# Side-chain replacements in a minibinder against a nuclear transport factor 2 family protein

The target was a nuclear transport factor 2 family protein from Actinomycetota, with the sequence: MSHKELIDRHRAAILAGDYDALMATYAEDAAIVSAMANAVGHEAIRGWYEYTPEGTFNGFQEVQSAEHDNVYALIWKTDSMPFSTDTFVVENGKIVRQTVAISTFS

The starting design was a helical minibinder of 94 residues, with the sequence: SDEAEVYGGIGALMFLSDLIPQEKAEKIKEKLENTKDPKLKKLMIKVLRKAAELFFKGKLKSEEDIEEVIEALIKGDEKSLEKALKLLEEIENQ

Structure prediction before any mutation:
Amino acid sequence: MSHKELIDRHRAAILAGDYDALMATYAEDAAIVSAMANAVGHEAIRGWYEYTPEGTFNGFQEVQSAEHDNVYALIWKTDSMPFSTDTFVVENGKIVRQTVAISTFS
Amino acid sequence: SDEAEVYGGIGALMFLSDLIPQEKAEKIKEKLENTKDPKLKKLMIKVLRKAAELFFKGKLKSEEDIEEVIEALIKGDEKSLEKALKLLEEIENQ
Repeated sequence: MSHKELIDRHRAAILAGDYDALMATYAEDAAIVSAMANAVGHEAIRGWYEYTPEGTFNGFQEVQSAEHDNVYALIWKTDSMPFSTDTFVVENGKIVRQTVAISTFS
Repeated sequence: SDEAEVYGGIGALMFLSDLIPQEKAEKIKEKLENTKDPKLKKLMIKVLRKAAELFFKGKLKSEEDIEEVIEALIKGDEKSLEKALKLLEEIENQ
């Protein structure tokens, strides 16, 4: 499975609200790193996505992506988040590390 | 689980970054992390998630719209948080 195919599955799971499929894209010891907190392990990562308020991803669009070795970078937007980024580190067909930065309109 | 809910609350706070100045957001995060009473912690998370929900529905547009809610989250006491949740519910019904 290519890194792009893995990250496409990750995105599709989020948009479908299929959190079992979402967690299948993460290594058991995966971590999401952000300015506010680090979400380490499946329970924390699932909570991050599963408890996301309704409407958060309305109008989701991929803007751009890039890949080098095992690192996959994604720029995306939604109706309320004009420019947001994820960077994924992939090992053995699973996400092991992810960074998140969002921006919102005010 | 309690861990999943806490990360849901921190996620909600991140989504409110345009409404809550960074300095105040850091105080709220610190209060949430330092609150040991499970009832108060869950109430803070509920307030944060309701505010984020209303933000994504376009019912909150500036810090002024939720100034009392921000103050309640920083203070972190039951009465303030209950008033904040009631205010958000009133905004939801407008």

The site on the target included a helical stretch from Glu43 to Tyr51, the following loop through Pro53 and Thr56, and a strand region around Met36 and Ala37. Ile102 and the loop residues Ser80, Met81, Thr104 and Ser106 lay alongside. The binder met this surface mainly with helices 1 and 3, while helix 2 contributed Lys29.

Binding was never measured; every structure and outcome described here came from a predictive model. Each design was made from the best one so far, called the incumbent, and compared with it.

## Helix 1 and the approach to Pro53

I10L left the predicted hold of the binder on the target as it was. Ile10 in helix 1 had rested against target Ala37, and leucine did the same. The two side chains are equal in size and both nonpolar, so either seemed adequate to cover a small methyl group. The starting design remained the incumbent.

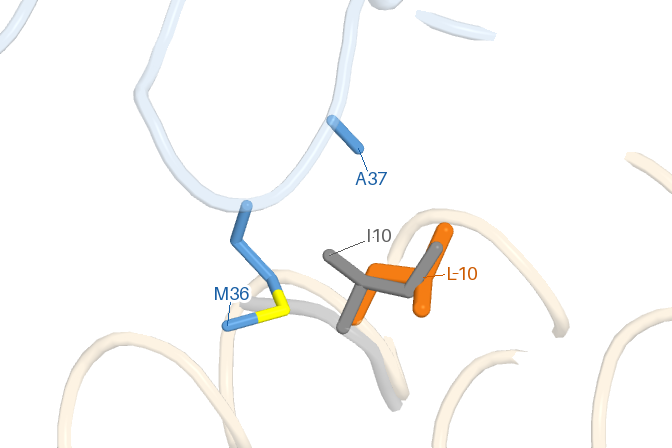
The I10L replacement beside target Met36 and Ala37, with the old side chain in gray, the new one in orange and target residues in blue. Here and below, any dashes link polar atoms that lie close in one sampled model; the description keeps to bonds found in a majority of the models.

For the Y7A/E64K variant, the computed affinity held steady. Tyr7 in helix 1 had donated a hydrogen bond to the backbone of target Asn38 and lain against Ala39 and Ala44, whereas alanine reached only Ala44. Position 64, in helix 4, made no lasting contact with either side chain. The tyrosine therefore appeared dispensable, although the pair was not retained.

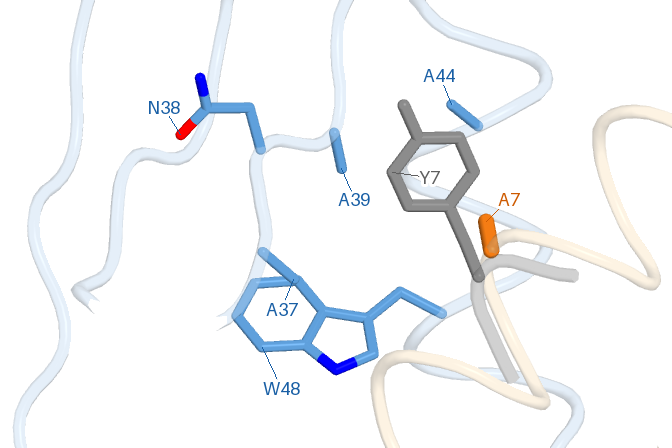
The Y7A replacement near target Asn38, Ala39 and Ala44.

The binder bearing A52I was predicted to engage the target about as tightly as the incumbent did. Ala52 in helix 3 had only grazed target Pro53, and the larger isoleucine settled against its ring. Binder Met14 also reached target Val100, but Tyr7 lost its contacts with Asn38 and Ala39, and Lys29 its packing against Met36. Gains and losses may have cancelled, and the alanine stayed.

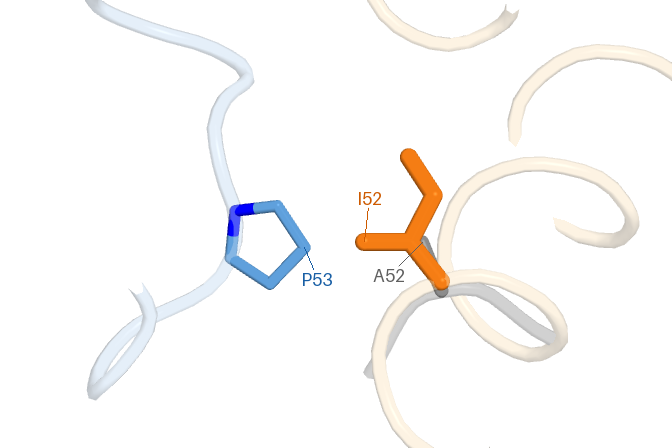
The A52I replacement beside target Pro53.

Introducing E3Q gave essentially unchanged binding in the model. Glu3, near the start of helix 1, had lain against target Glu43, placing two negative charges close together. Glutamine removed that pairing but hardly touched Glu43, and the bond from binder Tyr7 to the Asn38 backbone disappeared. Any relief of repulsion was apparently small or offset, so Glu3 was kept.

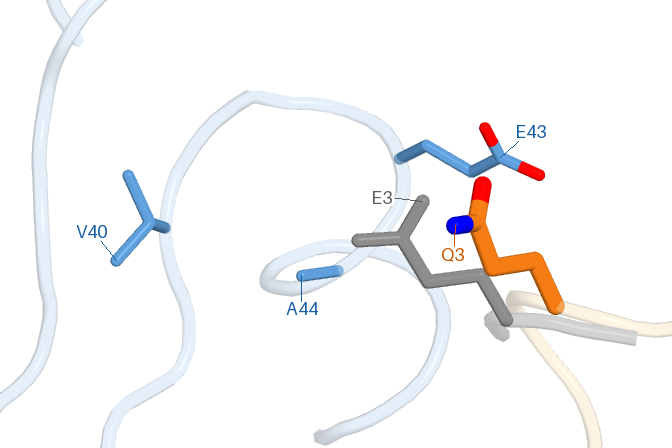
The E3Q replacement near target Val40, Glu43 and Ala44.

After D18N, the expected affinity held. Asp18 in helix 1 had hydrogen-bonded to both the backbone and the side chain of target Thr104, and had pressed against Thr104 and Ser106. Asparagine preserved only the side-chain bond. A neutral polar group thus seemed sufficient here, but it offered no reason to change the incumbent.

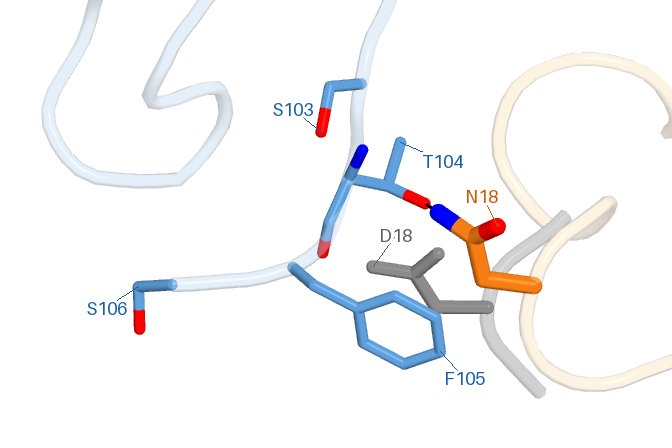
The D18N replacement beside target Thr104 and Ser106.

## The nonpolar contacts around Thr56, Met36 and Ile102

I10L/F56L tightened the modelled hold of the binder on the target. Leu10 again covered target Ala37, while Leu56 in helix 3 touched target Thr56 and Ser80, just as the phenylalanine had. Binder Phe55 gained a contact with Ser106, and Tyr7 lost its bond to Asn38.

Because I10L alone had been neutral, F56L was the likelier source of the gain, although the two could have acted together. A smaller, nonaromatic side chain may have sat more easily against these short polar residues. Both replacements passed into the new incumbent.

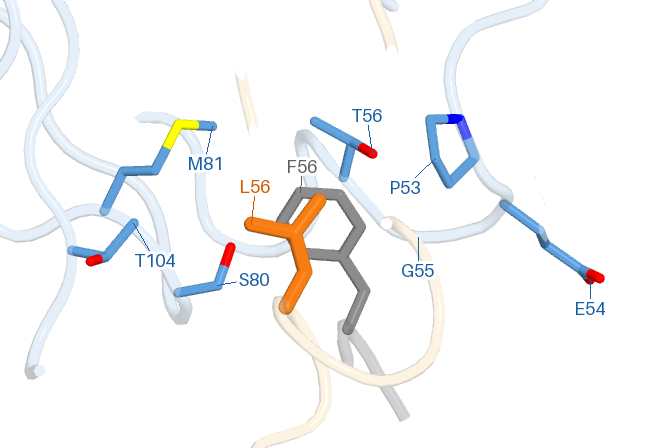
The F56L replacement among target Pro53, Thr56, Ser80 and Met81.

For the L56I variant, the predicted affinity was about the same. Isoleucine, which branches closer to the backbone, kept the contact with target Thr56 but no longer reached Ser80. This suggested that the Ser80 contact mattered little and that either aliphatic shape would serve. Leu56 was retained.

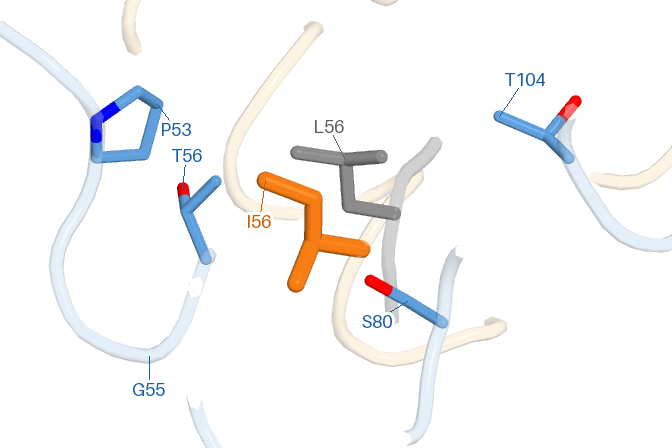
The L56I replacement near target Thr56 and Ser80.

The binder bearing L13F was predicted to engage the target less tightly than the incumbent did. Position 13 in helix 1 lay against target Met36 with either side chain. Binder Ser17 now touched Met36 as well, while Phe55 lost Ser106. These shifts did not clearly explain the decline, though a rigid ring may have fitted the methionine less well than leucine did. The replacement was discarded.

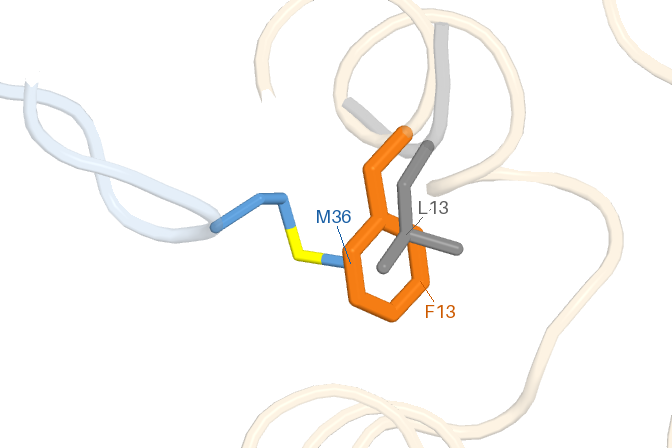
The L13F replacement against target Met36.

Introducing Y7A/F15I produced tighter computed binding. Ala7 kept the contact with target Ala44 and gave up Ala39. Phe15, also in helix 1, had spread across target Thr52, Pro53, Thr56, Met81 and Ile102, whereas isoleucine touched only Pro53 and Ile102. Meanwhile, binder Ser1 and Ala4 came to rest against target Glu43, and Glu3 against Ala44.

Removing two bulky rings may have allowed helix 1 to seat more closely. Y7A had brought no gain alongside E64K, but F15I was never examined alone, so the credit could not be firmly divided. This design became the incumbent.

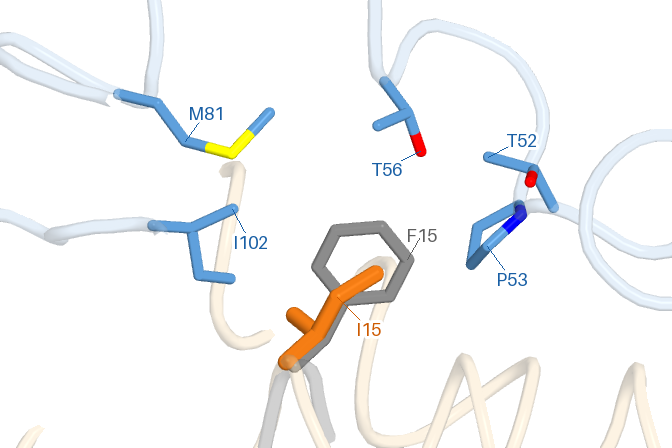
The F15I replacement among target Thr52, Pro53, Thr56, Met81 and Ile102.

## The segment from Tyr51 to Pro53

As a result of I45V, the predicted affinity increased. Ile45 in helix 3 had made no persistent contact with the target, yet the shorter valine lay against target Tyr51. Binder Glu53 also came into contact with target Pro53. A side chain that gains a partner by shrinking suggests a shift in the surrounding structure, here perhaps a closer approach of helix 3. Val45 was carried forward.

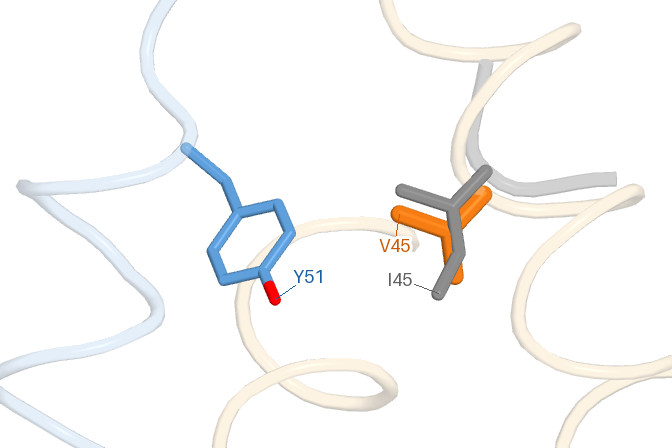
The I45V replacement beside target Tyr51.

R49Q left the modelled hold on the target about where it had been. Arg49 in helix 3 had lain against target Tyr51 and hydrogen-bonded to its backbone, and glutamine did both. Binder Met14 lost its contact with Met36. A hydrogen-bond donor therefore seemed to suffice at position 49 without a positive charge, but the incumbent kept its arginine.

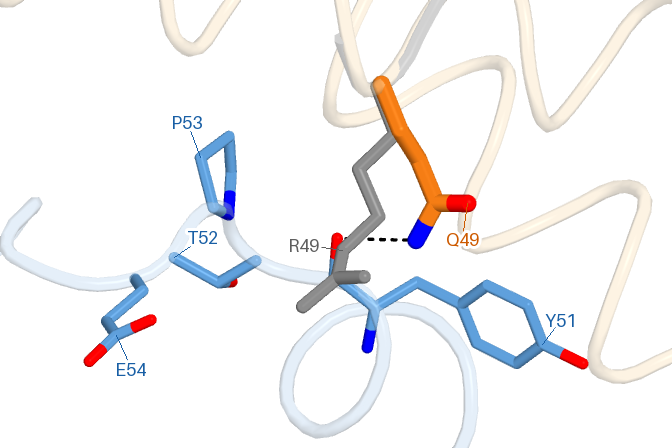
The R49Q replacement beside target Tyr51, Thr52 and Pro53.

For the A12N variant, the predicted affinity improved greatly. Ala12 in helix 1 had formed no stable contact, whereas asparagine hydrogen-bonded to the backbone of target Tyr51. Binder Arg49 added a bond to the backbone of the adjacent Thr52, while Phe55 lost its contact with Ser106.

A backbone polar group at an interface needs a partner to compensate for the water it loses, and the methyl group of alanine cannot provide one. The short amide probably met that need and helped to fix helices 1 and 3 against the same target segment. Asn12 joined the incumbent.

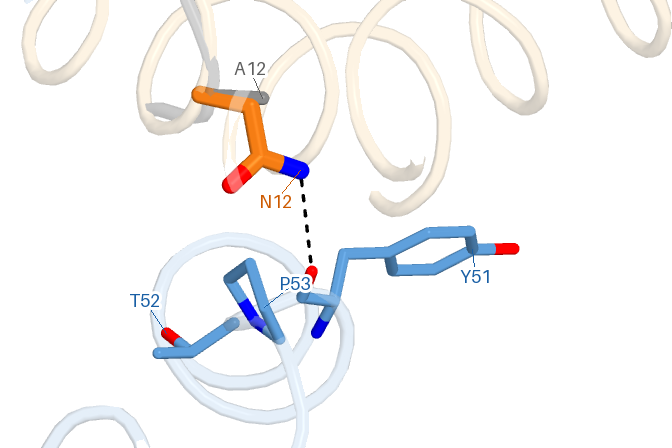
The A12N replacement beside target Tyr51, Thr52 and Pro53.

## The flanks of the interface

The binder bearing G58K was expected to engage the target as tightly as the incumbent did. Position 58 lay in the loop after helix 3, and neither glycine nor lysine made a sustained contact with the target. Binder Asn12 picked up a contact with Pro53, without evident benefit. The lysine probably faced solvent, and it was not adopted.

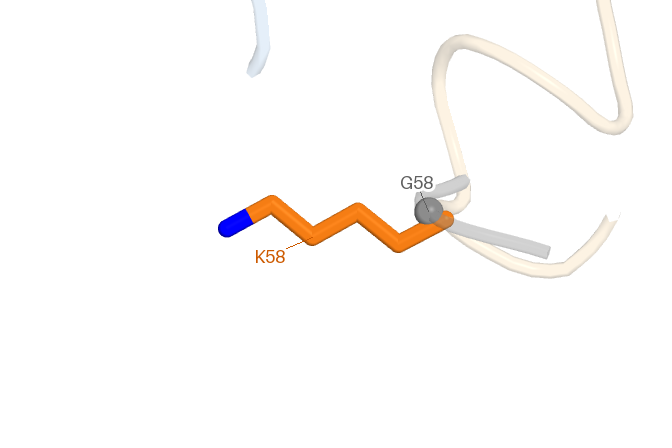
The G58K replacement, with no target residue close enough to be drawn.

Introducing I15V/F55M gave steady predicted binding. Valine preserved the contact of binder position 15 with target Ile102, and methionine preserved that of position 55, in helix 3, with Thr104. Both sites seemed to tolerate some variation in nonpolar shape, and further trimming at position 15 brought no gain in this combination. The incumbent stood.

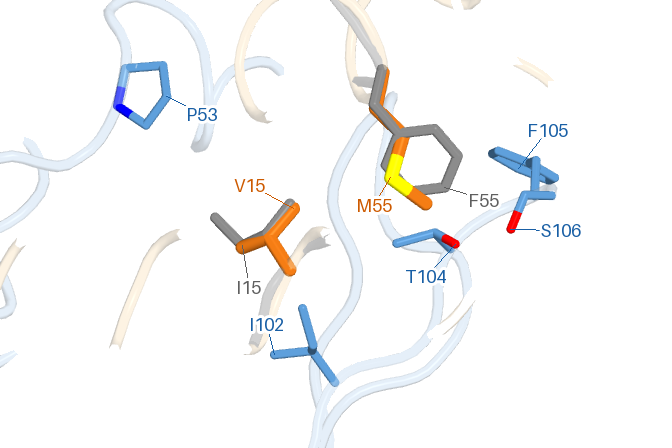
The I15V/F55M replacements near target Ile102 and Thr104.

After E53D, the computed affinity held. Binder Glu53 in helix 3 had leaned on target Pro53, and the shorter aspartate still reached it. A proline ring offers no partner for a carboxylate, so this was presumably a simple surface contact that either length could make. Glu53 remained.

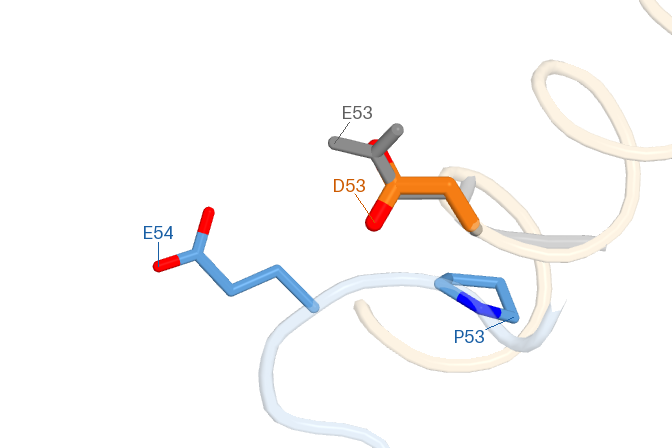
The E53D replacement near target Pro53 and Glu54.

D2N/E5R left the predicted hold of the binder much as before. At the start of helix 1, Asp2 had only brushed target Glu43, and asparagine made no regular contact. Glu5 had lain against target Tyr51, which arginine scarcely reached. Making this end of the binder less negative thus brought no net advantage despite the nearby Glu43, and neither replacement was kept.

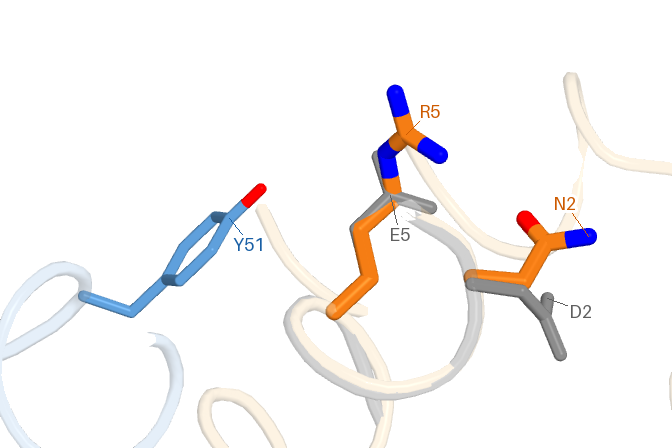
The D2N/E5R replacements, shown with target Tyr51.

For the K29W variant, the modelled affinity declined. Lys29 had reached from helix 2 to lie against target Met36 and hydrogen-bond to its backbone. Tryptophan made no lasting contact with the target at all. The long, flexible chain of lysine could apparently deliver a donor where the rigid indole could not, and the lysine was retained.

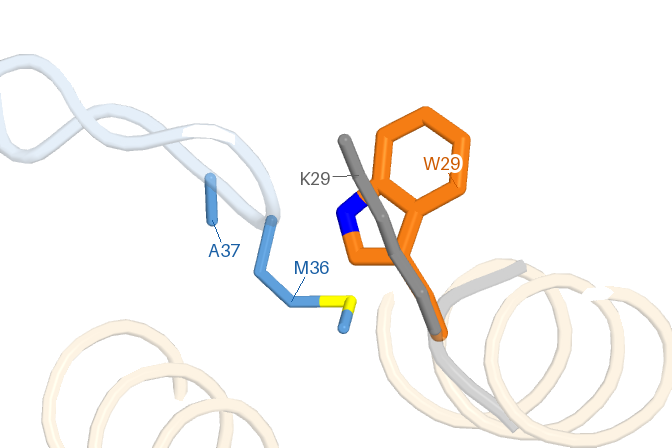
The K29W replacement near target Met36 and Ala37.

The binder bearing F55Y was predicted to engage the target about as tightly as the incumbent did. Tyrosine kept the ring contact with target Thr104 and added a hydrogen bond to that residue. At the edge of an interface, such a bond may merely substitute for one to water, which would account for the lack of gain. Phe55 stayed.

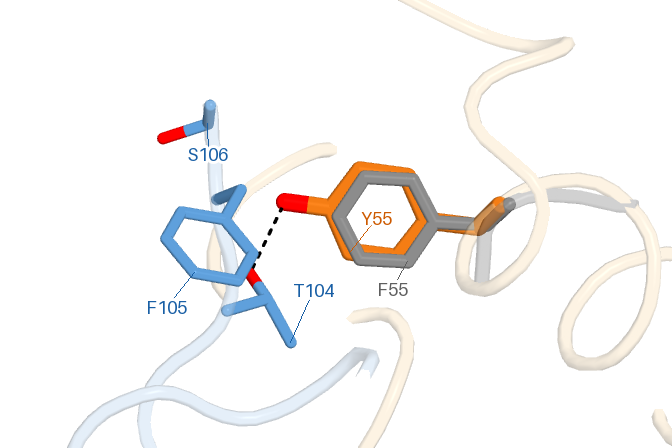
The F55Y replacement beside target Thr104, Phe105 and Ser106.

Introducing M14E/E53K left the expected binding about the same. Met14 in helix 1 had nestled among target Met36, Trp48 and Ile102. Glutamate gave up Trp48, kept the other contacts, and lay against Ser34 and Ala35, hydrogen-bonding to Ser34 and to the backbone of Ala35 and Met36. Binder Lys53 touched target Pro53 as the glutamate had.

Elsewhere, binder Ala7 gained Trp48 and Leu10 gained Met36, while Glu3 and Ala4 lost Glu43 and Glu5 lost Tyr51. The new bonds may only have repaid these losses and the cost of burying a charge. The pair was not adopted.

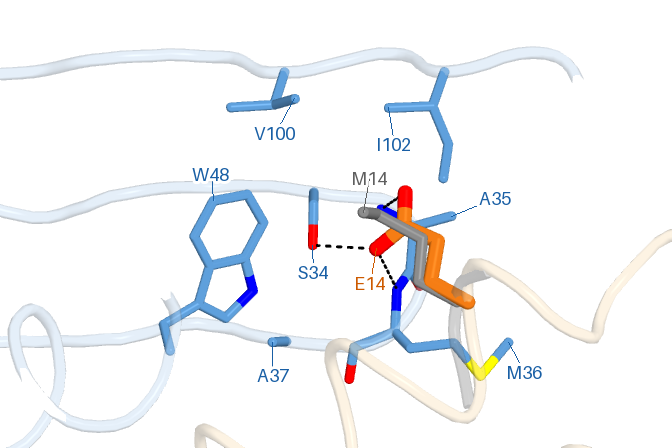
The M14E replacement among target Ser34, Ala35, Met36, Trp48 and Ile102.

## The interface as a whole

The best design carried Y7A/I10L/A12N/F15I/I45V/F56L. Its interface was modelled with confidence, and it was predicted to bind far better than the starting design.

Its sequence was: SDEAEVAGGLGNLMILSDLIPQEKAEKIKEKLENTKDPKLKKLMVKVLRKAAELFLKGKLKSEEDIEEVIEALIKGDEKSLEKALKLLEEIENQ

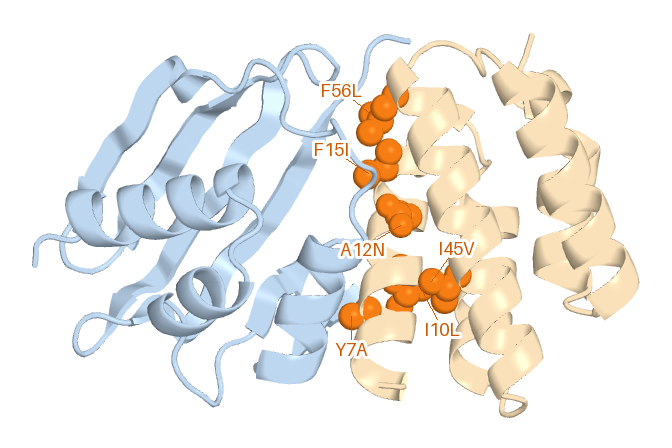
The whole final complex, with the target in pale blue, the binder in pale orange and the side chains that differ from the start as orange spheres.

The predictions favored, above all, hydrogen bonds to the target backbone. Binder Asn12 addressed Tyr51, Arg49 addressed Tyr51 and Thr52, and Lys29 addressed Met36. These positions called for polar side chains of suitable reach, although glutamine served at position 49 before Asn12 was present.

Around those bonds, the predictions favored modest nonpolar side chains on the binder: Leu13 against target Met36, Ile15 against Ile102, Val45 against Tyr51, and leucine or isoleucine at 56 against Thr56. Alanine sufficed at position 7, and either leucine or isoleucine at 10. Positions 14, 18, 53 and 55 touched the target but accepted other chemistry, and reducing the negative charge near target Glu43 brought no predicted gain.

The main thing to avoid was aromatic bulk in place of a well-fitted side chain. Rings introduced at binder positions 13 and 29 weakened predicted binding, and those at 7, 15 and 56 were removed in paired replacements that strengthened it. The model favored a compact binder surface that placed its donors against the target backbone.